An antibody Fv against a DUF3168 domain-containing protein

A protein surface rich in charges and amides is a difficult thing to bind, because its polar groups are already well served by water and a binder must replace the hydrogen bonds it displaces. The site considered here, on a DUF3168 domain-containing protein from Bacillaceae, posed that problem across helices and neighbouring loops. Every structure and every effect on binding described below was predicted by computation, and none was measured.

Target sequence: MTKLYDAQQAVFRCLKADNELRNSVTGVYDYVPDSTEFPYIVLGRVYSTPAPKTKTSEGETIEVTLDVWSTYKGKKETSDIVNLIKSALLSEEFEIDEADVIDQEIKSIEILEEDNELFHGTVVFEIILDME

Starting Fv: VH: DVQLQESGPSLVKPSQTLSLTCSVTGDSSTIGFLSWIRKFPGNRLEYMGYVNPSGGKYYNPSLKSRISITRDTSKNQYYLDLNSVTTEDTATYYCANRMLTYWGQGTLVTVSA VL: DIVLTQSPATLSVTPGNSVSLSCRASQSVEEDLHWYQQKSHESPRLLIKYTDFLESGIPSRFRGRGRGTRFRLSINSVETEDFGMYFCQQDYGQPLTFGGGTKLEIK

Predicted complex (target, then binder):
């Protein structure tokens, strides 16, 4: 049984509960409501693969992508929010029901300008689970 | 910790501009967006709008043609201007952070001839 | 605008008893519902964020629950410092909106 949804919900609740992060964005979304003002965070790609070297037969590696969207001209606002996401995730010791969290880490961070002066930050967060 | 304090006139005449200042002292890094909220007689609260650290702004559509929220980053001060006031704008005005965890003391502004 | 309706408007209680306050939204706000206390001559104070996260420094006798359009704030064994106004606030849709409040008063 995959813990994909459990992991993304844990990440989602972690970000929503962090006061400093929430003070810096209009919201944290799974699905962005129409007319949402920038800047905001949205859950992006979430996927699971078998854990490559677990102590169990049911280990899995889960990657959760978090997308930051901003219209501030330049990378500063997006960069500040990405750093707050990093701080919130790394300060949390995640607990997933019926699984042991073996490791959790930031896999990558990327910031780039999209069309129309829109800035996009991406944080890829990884959780490695052992389900014995 | 951080402290917020509103200041400005307590009496404004109809048709004039209501102008208030929010001064931030202490660890201002926790403020994020700076919001203005008002409380009417009878305990009705209205969210007026915000300015964020990057200068982005949001105004409640009910006030959009009359409201301006600005900041002075060098003074850690934020400003509310509400144009063309009427007696209906009589309220206690608060500034607060985005999550509304830090509030100023509030300042009563009466609009009266 | 998302309308929040709080009930009852006034709730009289003897200290030591437990109470529950209601907040109903005109449309789903998911879990994005916060609770505030405001005592006379004070600014509002955040009690609970995102339905059920207790803010730091708030006593554990305060608890929140709900989702979507129906939310409740419970106070177990009300203490004398708990009397005052209670507001719910949604932060799902713009503009942010508040409920009309529930006054908690001594019976």
């Amino acid at each position: 049984m995959t813990k994909l949804y459990d992991a993304q919900q844990a990440v989602f609740r972690c970000l929503k509960a962090d006061n400093e992060l929430r003070n810096s964005v209009t919201g944290v979304y799974d699905y962005v409501p129409d007319s949402t003002e920038f800047p905001y965070i949205v859950l992006g790609r979430v996927y699971s693969t078998p854990a490559p070297k677990t102590k169990t037969s049911e280990g899995e590696t889960i990657e959760v992508t978090l997308d930051v969207w901003s219209t501030y001209k330049g990378k500063k606002e997006t960069s500040d929010i990405v750093n707050l996401i990093k701080s919130a995730l790394l300060s949390e010791e995640f607990e997933i029901d019926e699984a042991d969290v073996i490791d959790q880490e930031i896999k990558s961070i990327e910031i780039l300008e999209e069309d129309n002066e829109l800035f996009h930050g991406t944080v890829v967060f990884e959780i490695i689970l052992d389900m014995e | 910790d951080v402290q917020l304090q509103e200041s400005g006139p307590s009496l404004v005449k109809p048709s004039q501009t209501l102008s208030l200042t929010c001064s931030v002292t202490g660890d201002s890094s926790t403020i994020g967006f700076l919001s203005w909220i008002r409380k009417f007689p009878g305990n009705r609260l209205e969210y007026m709008g915000y300015v964020n650290p990057s200068g982005g702004k949001y105004y409640n559509p009910s006030l959009k043609s009359r409201i301006s929220i600005t900041r002075d980053t060098s003074k850690n001060q934020y400003y509310l201007d509400l144009n063309s006031v009427t007696t209906e704008d009589t309220a206690t005005y608060y500034c607060a952070n985005r999550m509304l965890t830090y509030w100023g003391q509030g300042t009563l502004v009466t609009v009266s001839a | 605008d998302i309308v929040l309706t709080q009930s009852p408007a006034t709730l009289s209680v003897t200290p030591g008893n437990s109470v529950s306050l209601s907040c109903r939204a005109s449309q789903s706000v998911e879990e994005d519902l916060h609770w505030y206390q405001q005592k006379s001559h004070e600014s509002p104070r955040l009690l609970i964020k995102y339905t059920d996260f207790l803010e730091s420094g708030i006593p554990s006798r305060f608890r929140g629950r709900g989702r979507g359009t129906r939310f409740r704030l419970s106070i177990n064994s009300v203490e004398t410092e708990d009397f005052g106004m209670y507001f719910c606030q949604q932060d799902y849709g713009q503009p942010l909106t508040f409920g009309g409040g529930t006054k908690l008063e001594i019976k």

Residues are numbered sequentially along each chain, without an antibody numbering scheme. Antibody residues carry the label VH or VL, and all others belong to the target. Each step was compared with the reference, the best design up to that point.

At the start, VH CDR-H1 and CDR-H3 converged on target N23, while CDR-H2 reached Y72 and E77. VL faced the basic residues R13, K16 and R22 with several carboxylates.

Step 1, VH G32P in CDR-H1, brought a large predicted loss. The glycine had only grazed target N23, and with proline no reliable bound pose emerged. Proline restricts the backbone and lacks an amide hydrogen, so it may have distorted the loop beside VH F33, which hydrogen-bonded to N23 backbone to backbone.

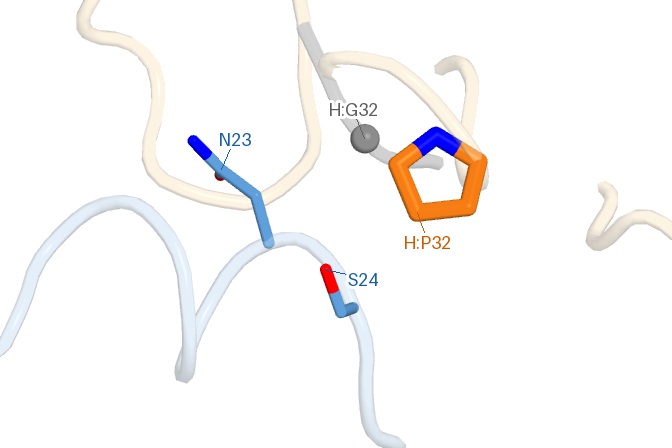
VH G32P near target N23 and S24, with the old side chain gray, the new one orange and target residues blue. In every panel, a dashed line is a polar contact in that particular model; the text goes by what most predictions agree on, which may be fewer bonds.

In step 2, VH S54M in CDR-H2 made computed binding go up, and this design became the reference. Serine had touched target Y72 and hydrogen-bonded to E77. Methionine gave up that bond but lay against Y72, K76 and E77. Covering the ring and the hydrocarbon stems of the charged residues was probably worth more than the small polar contact.

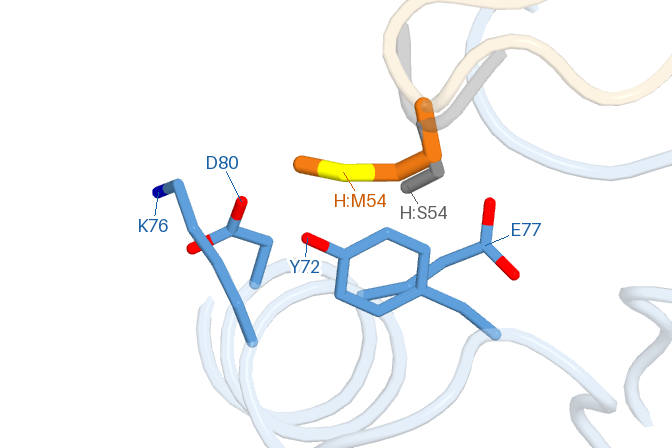
VH S54M with target Y72, K76, E77 and D80.

Step 3 combined VH T30K+M54Y+M99A with VL Q94L, and the modelled interaction got stronger. VH Y54 kept the methionine's contacts and added a hydrogen bond to target D80. VH K30 retained the backbone bond to N23, and VL L94 still rested against E37. In CDR-H3, VH A99 bonded through its backbone to R22 as well as N23.

Nearby, target R22 exchanged a hydrogen bond with VL Y50 for one with VL H34 and no longer sat close to the like charge of VH R98, while VL E31 lost its salt bridge to K16. No single substitution could be credited, and all four entered the reference.

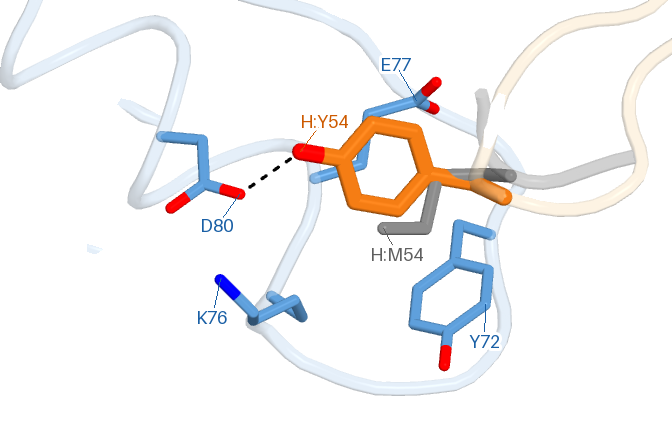
VH M54Y with target Y72, K76, E77 and D80.

Step 4, VH T101N in CDR-H3, left computed binding about level. Threonine had brushed target N19 and R22, and asparagine brushed N19 and N23. Neither engaged the surface firmly, and the reference stood.

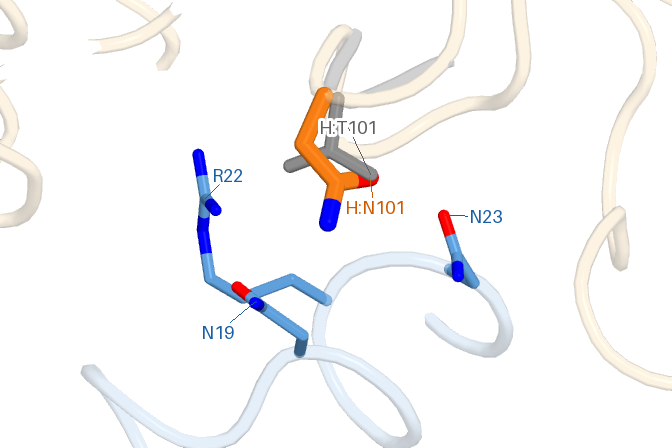
VH T101N near target N19, R22 and N23.

With VL F53I in CDR-L2, step 5 produced no appreciable predicted change and was not kept. Isoleucine covered target R13 and A17 as phenylalanine had, suggesting that this patch needed nonpolar bulk more than an aromatic ring.

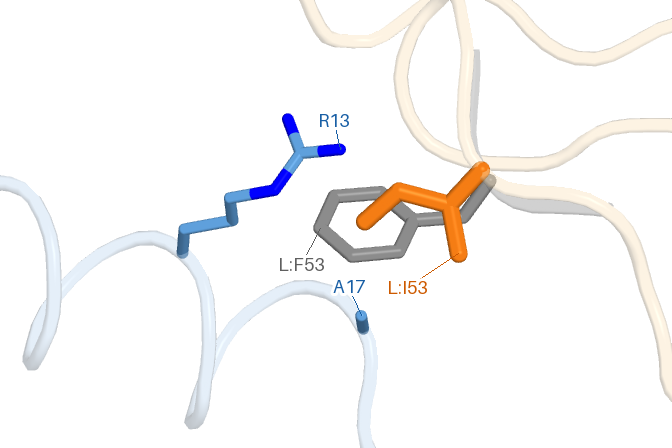
VL F53I against target R13 and A17.

For step 6, VL Y50F in the same loop, the modelled interaction held steady. Either ring lay along target R13 and K16, although VH R98 lost a backbone bond to N23. The hydroxyl, no longer bonded to R22 since step 3, seemed dispensable, but tyrosine stayed in the reference.

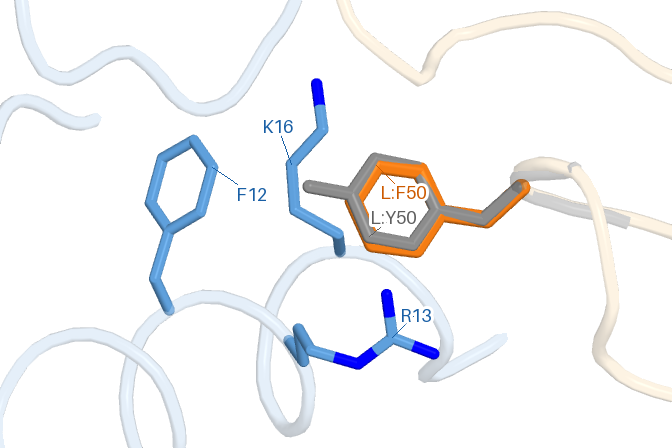
VL Y50F with target F12, R13 and K16.

Step 7 introduced VH R98Q in CDR-H3, with essentially no predicted gain or loss. Glutamine stayed against target N23 but lacked arginine's hydrogen bonds to N23 and the T26 backbone, and the VL H34 bond to R22 also disappeared. These bonds may have barely repaid the cost of shedding water. Arginine was retained.

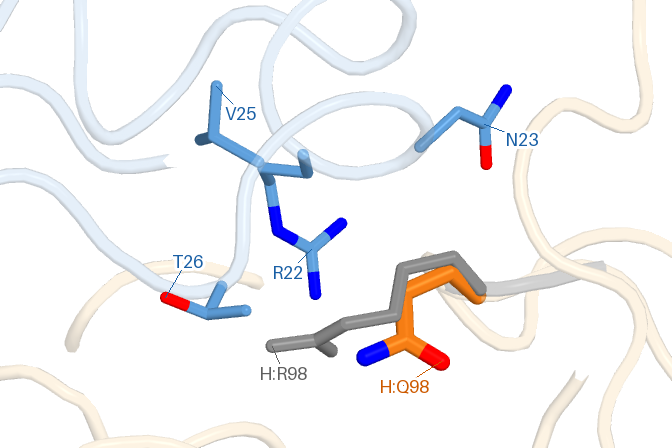
VH R98Q with target R22, N23, V25 and T26.

In step 8, VH F33L+Y54R+T101S with VL L94V sent computed binding sharply down. VH F33 had spread across target N23, S24, V25, T26 and P39, whereas leucine held no steady contact. VH R54 formed a salt bridge with E77 but abandoned the tyrosine's packing and its D80 bond, and VH N52 lost its bond to E77. VL V94 fell away from E37, while VH S101 remained peripheral. Removing two well-seated rings was a plausible cause, though their shares could not be separated.

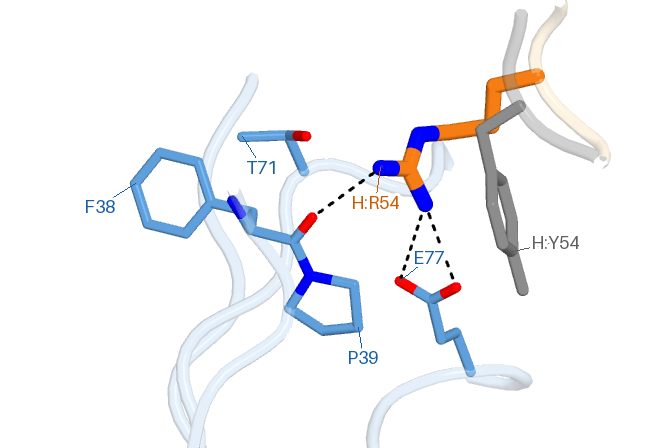
VH Y54R with target F38, P39, T71 and E77, the old binder laid onto the new pose.

Step 9 joined VH G32S to VL D32S+F53L+Y92F and gave a large predicted loss. VH S32 pressed closer to target N23, but VL S32 reduced a salt bridge with K16 to a hydrogen bond. VL L53 scarcely reached R13 and A17, and in CDR-L3, VL F92 lost the backbone bond to Y29 and the contact with P33. Even conservative substitutions thus loosened VL at several points, which may have added up.

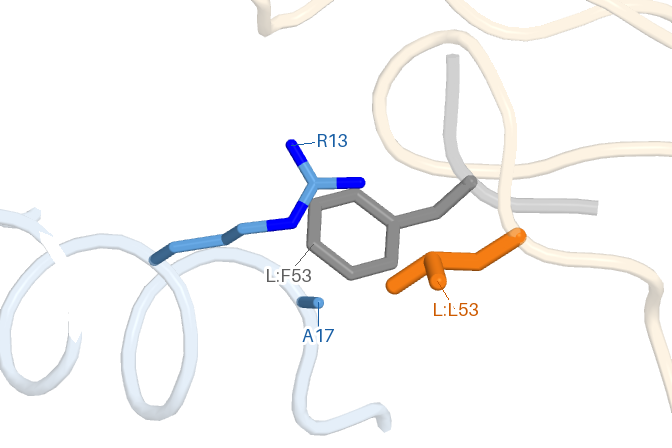
VL F53L near target R13 and A17.

With VH N52Y and VL H34W+K49F+F53W in step 10, the modelled interaction got much weaker. VH Y52 exchanged a hydrogen bond to target E77 for contact with P39, and VL W34 lost hold of R22. At framework position VL 49, phenylalanine still touched A17 but could not reproduce lysine's bonds to N19 and the A17 backbone. VL E55 also let go of N19, while VL W53 preserved the old packing. The added rings apparently could not compensate for the lost polar partners.

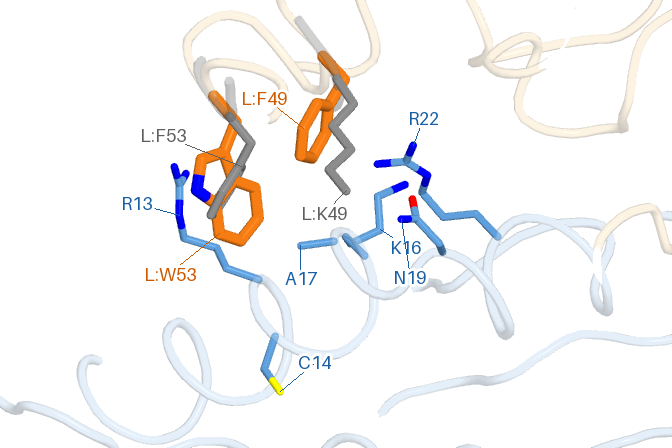
VL K49F+F53W with target R13, K16, A17, N19 and R22.

Step 11, VH R98L, left computed binding much where it was, and the reference was unchanged. Leucine kept the packing and backbone bond at target N23 but lost the bond to T26. VH F33 also gave up its N23 backbone bond and its contacts with V25 and T26, while VH A99 gained contact with N23. Together with step 7, this suggested that the positive charge at VH 98 was unnecessary.

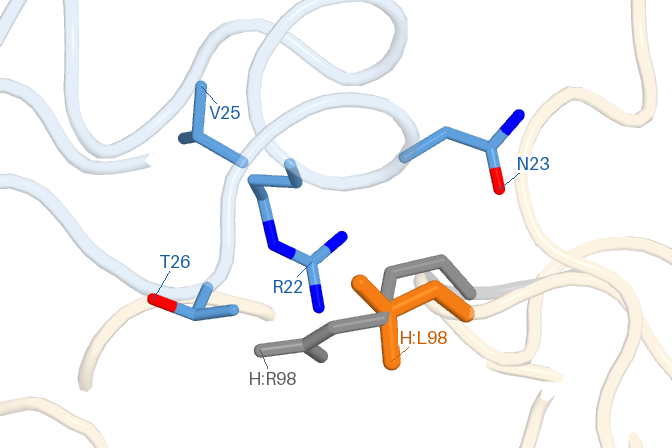
VH R98L with target R22, N23, V25 and T26.

Step 12, VH F33Y+Y50K+R98Q+T101N, resulted in a predicted loss. VH Y33 only skimmed target T26, and VH K50 lost the light contacts with T26, E37 and F38. VH Q98 bonded to the backbone of R22 and V25, and VH N101 stayed marginal. Since R98Q and T101N had each been neutral alone, suspicion fell on F33Y, Y50K or the combination.

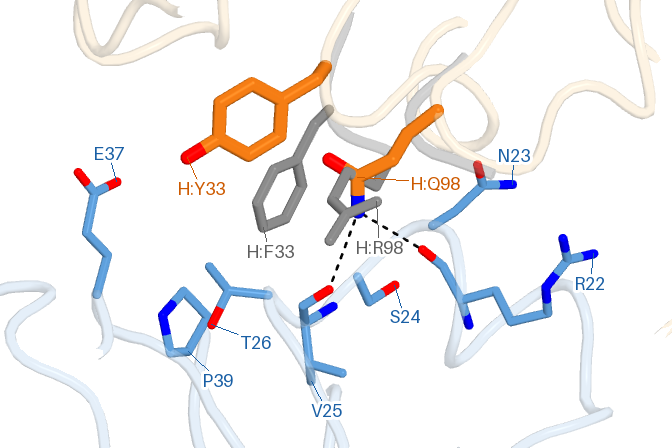
VH R98Q+F33Y with target R22, N23, V25, T26 and P39.

In step 13, VH F33K made computed binding go down. Lysine made only glancing contact with target N23 and T26, and hydrogen bonds from VH N52 to E77, VH N97 to N23 and VH R98 to T26 vanished. Leucine and tyrosine had also failed to seat here, so phenylalanine's particular shape probably supported the surrounding contacts.

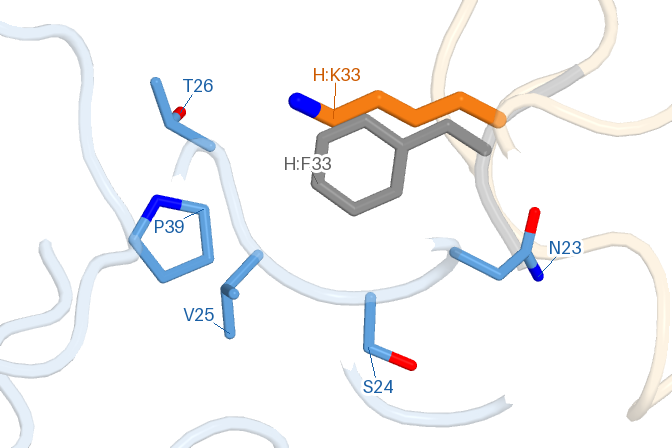
VH F33K with target N23, S24, V25, T26 and P39.

Step 14 made the substitution VL G93T in CDR-L3, and the modelled interaction got stronger. Glycine had no steady target contact, and threonine just reached P33, too little to explain the result. A stiffer loop beside VL Y92 was one possibility. This design became the reference.

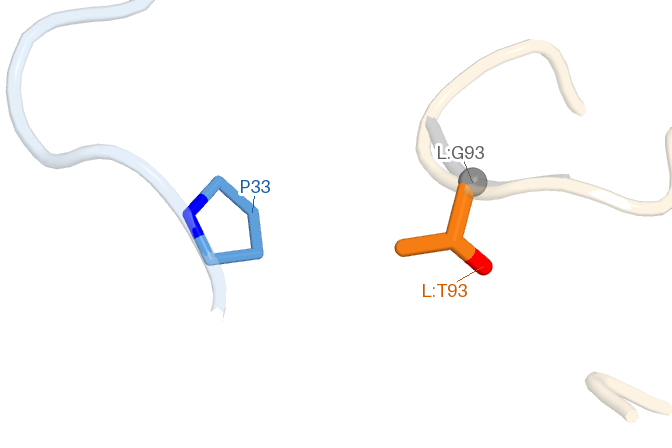
VL G93T near target P33.

In step 15, VH I31V+P53I+Y58F with VL Y92H brought a predicted loss. VH V31 gained a backbone bond to target N23 and VH K30 a salt bridge to E20, while VH I53, like the proline, had no steady contact. However, VH F58 eased away from E37, and VL H92 lost the Y29 backbone bond and most of the packing against Y29 and P33. Those losses may have outweighed the new bonds.

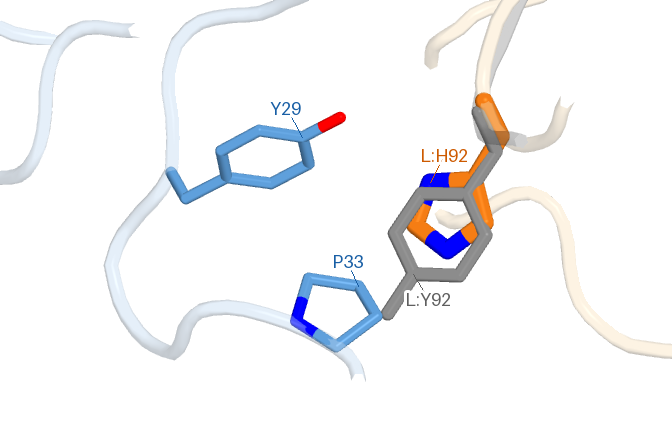
VL Y92H with target Y29 and P33.

Step 16 paired VH Y54R with VL D32Q+Y50E+D52N, and computed binding went far down. VH R54 shifted toward target T71 and Y72, leaving K76, E77 and D80, and VH F33 lost its hold on N23 and S24. VL Q32 and VL N52 replaced salt bridges to K16 and R13 with hydrogen bonds. VL E50 formed a new salt bridge to R13, which evidently did not offset the combined disruption.

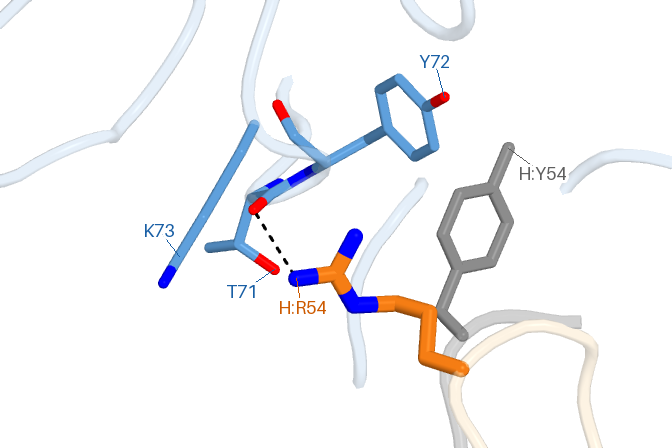
VH Y54R with target T71, Y72 and K73, the old binder laid onto the new pose.

The best design was the reference from step 14, carrying VH T30K+S54Y+M99A and VL G93T+Q94L. It showed a large predicted gain over the start, with a confidently modelled interface.

Final Fv: VH: DVQLQESGPSLVKPSQTLSLTCSVTGDSSKIGFLSWIRKFPGNRLEYMGYVNPYGGKYYNPSLKSRISITRDTSKNQYYLDLNSVTTEDTATYYCANRALTYWGQGTLVTVSA VL: DIVLTQSPATLSVTPGNSVSLSCRASQSVEEDLHWYQQKSHESPRLLIKYTDFLESGIPSRFRGRGRGTRFRLSINSVETEDFGMYFCQQDYTLPLTFGGGTKLEIK

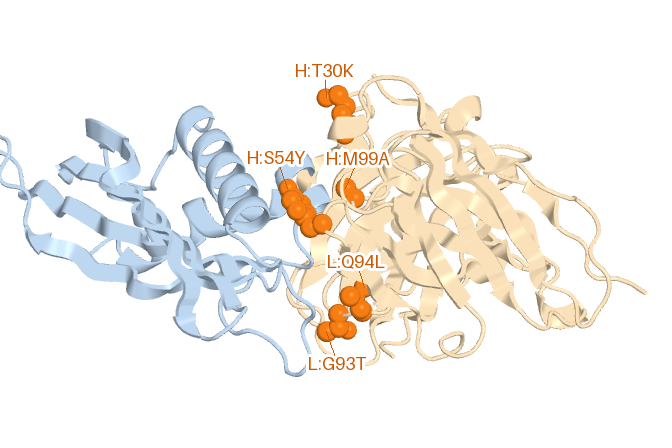
The final complex, with the target pale blue, the binder pale orange and side chains that differ from the start as orange spheres.

For this target, the predictions favored surrounding N23 with hydrogen bonds, many from the binder's backbone, and laying VH F33 across N23 to T26 and P39. At VH 54 they favored a large uncharged side chain over Y72, K76 and E77, with tyrosine also reaching D80. The preferred VL kept carboxylates at 32 and 52 for K16 and R13, K49 for A17 and N19, and Y92 followed by threonine near Y29 and P33. Nonpolar bulk suited VL 50 and 53, while VH 98 and 101 tolerated some variation.

The predictions argued most directly against proline at VH 32 and lysine at VH 33. With less certainty, since these substitutions came in groups, they also disfavored other replacements of VH F33 or VL Y92, arginine at VH 54, neutralizing the VL carboxylates, and trading hydrogen-bonding side chains for bulky rings.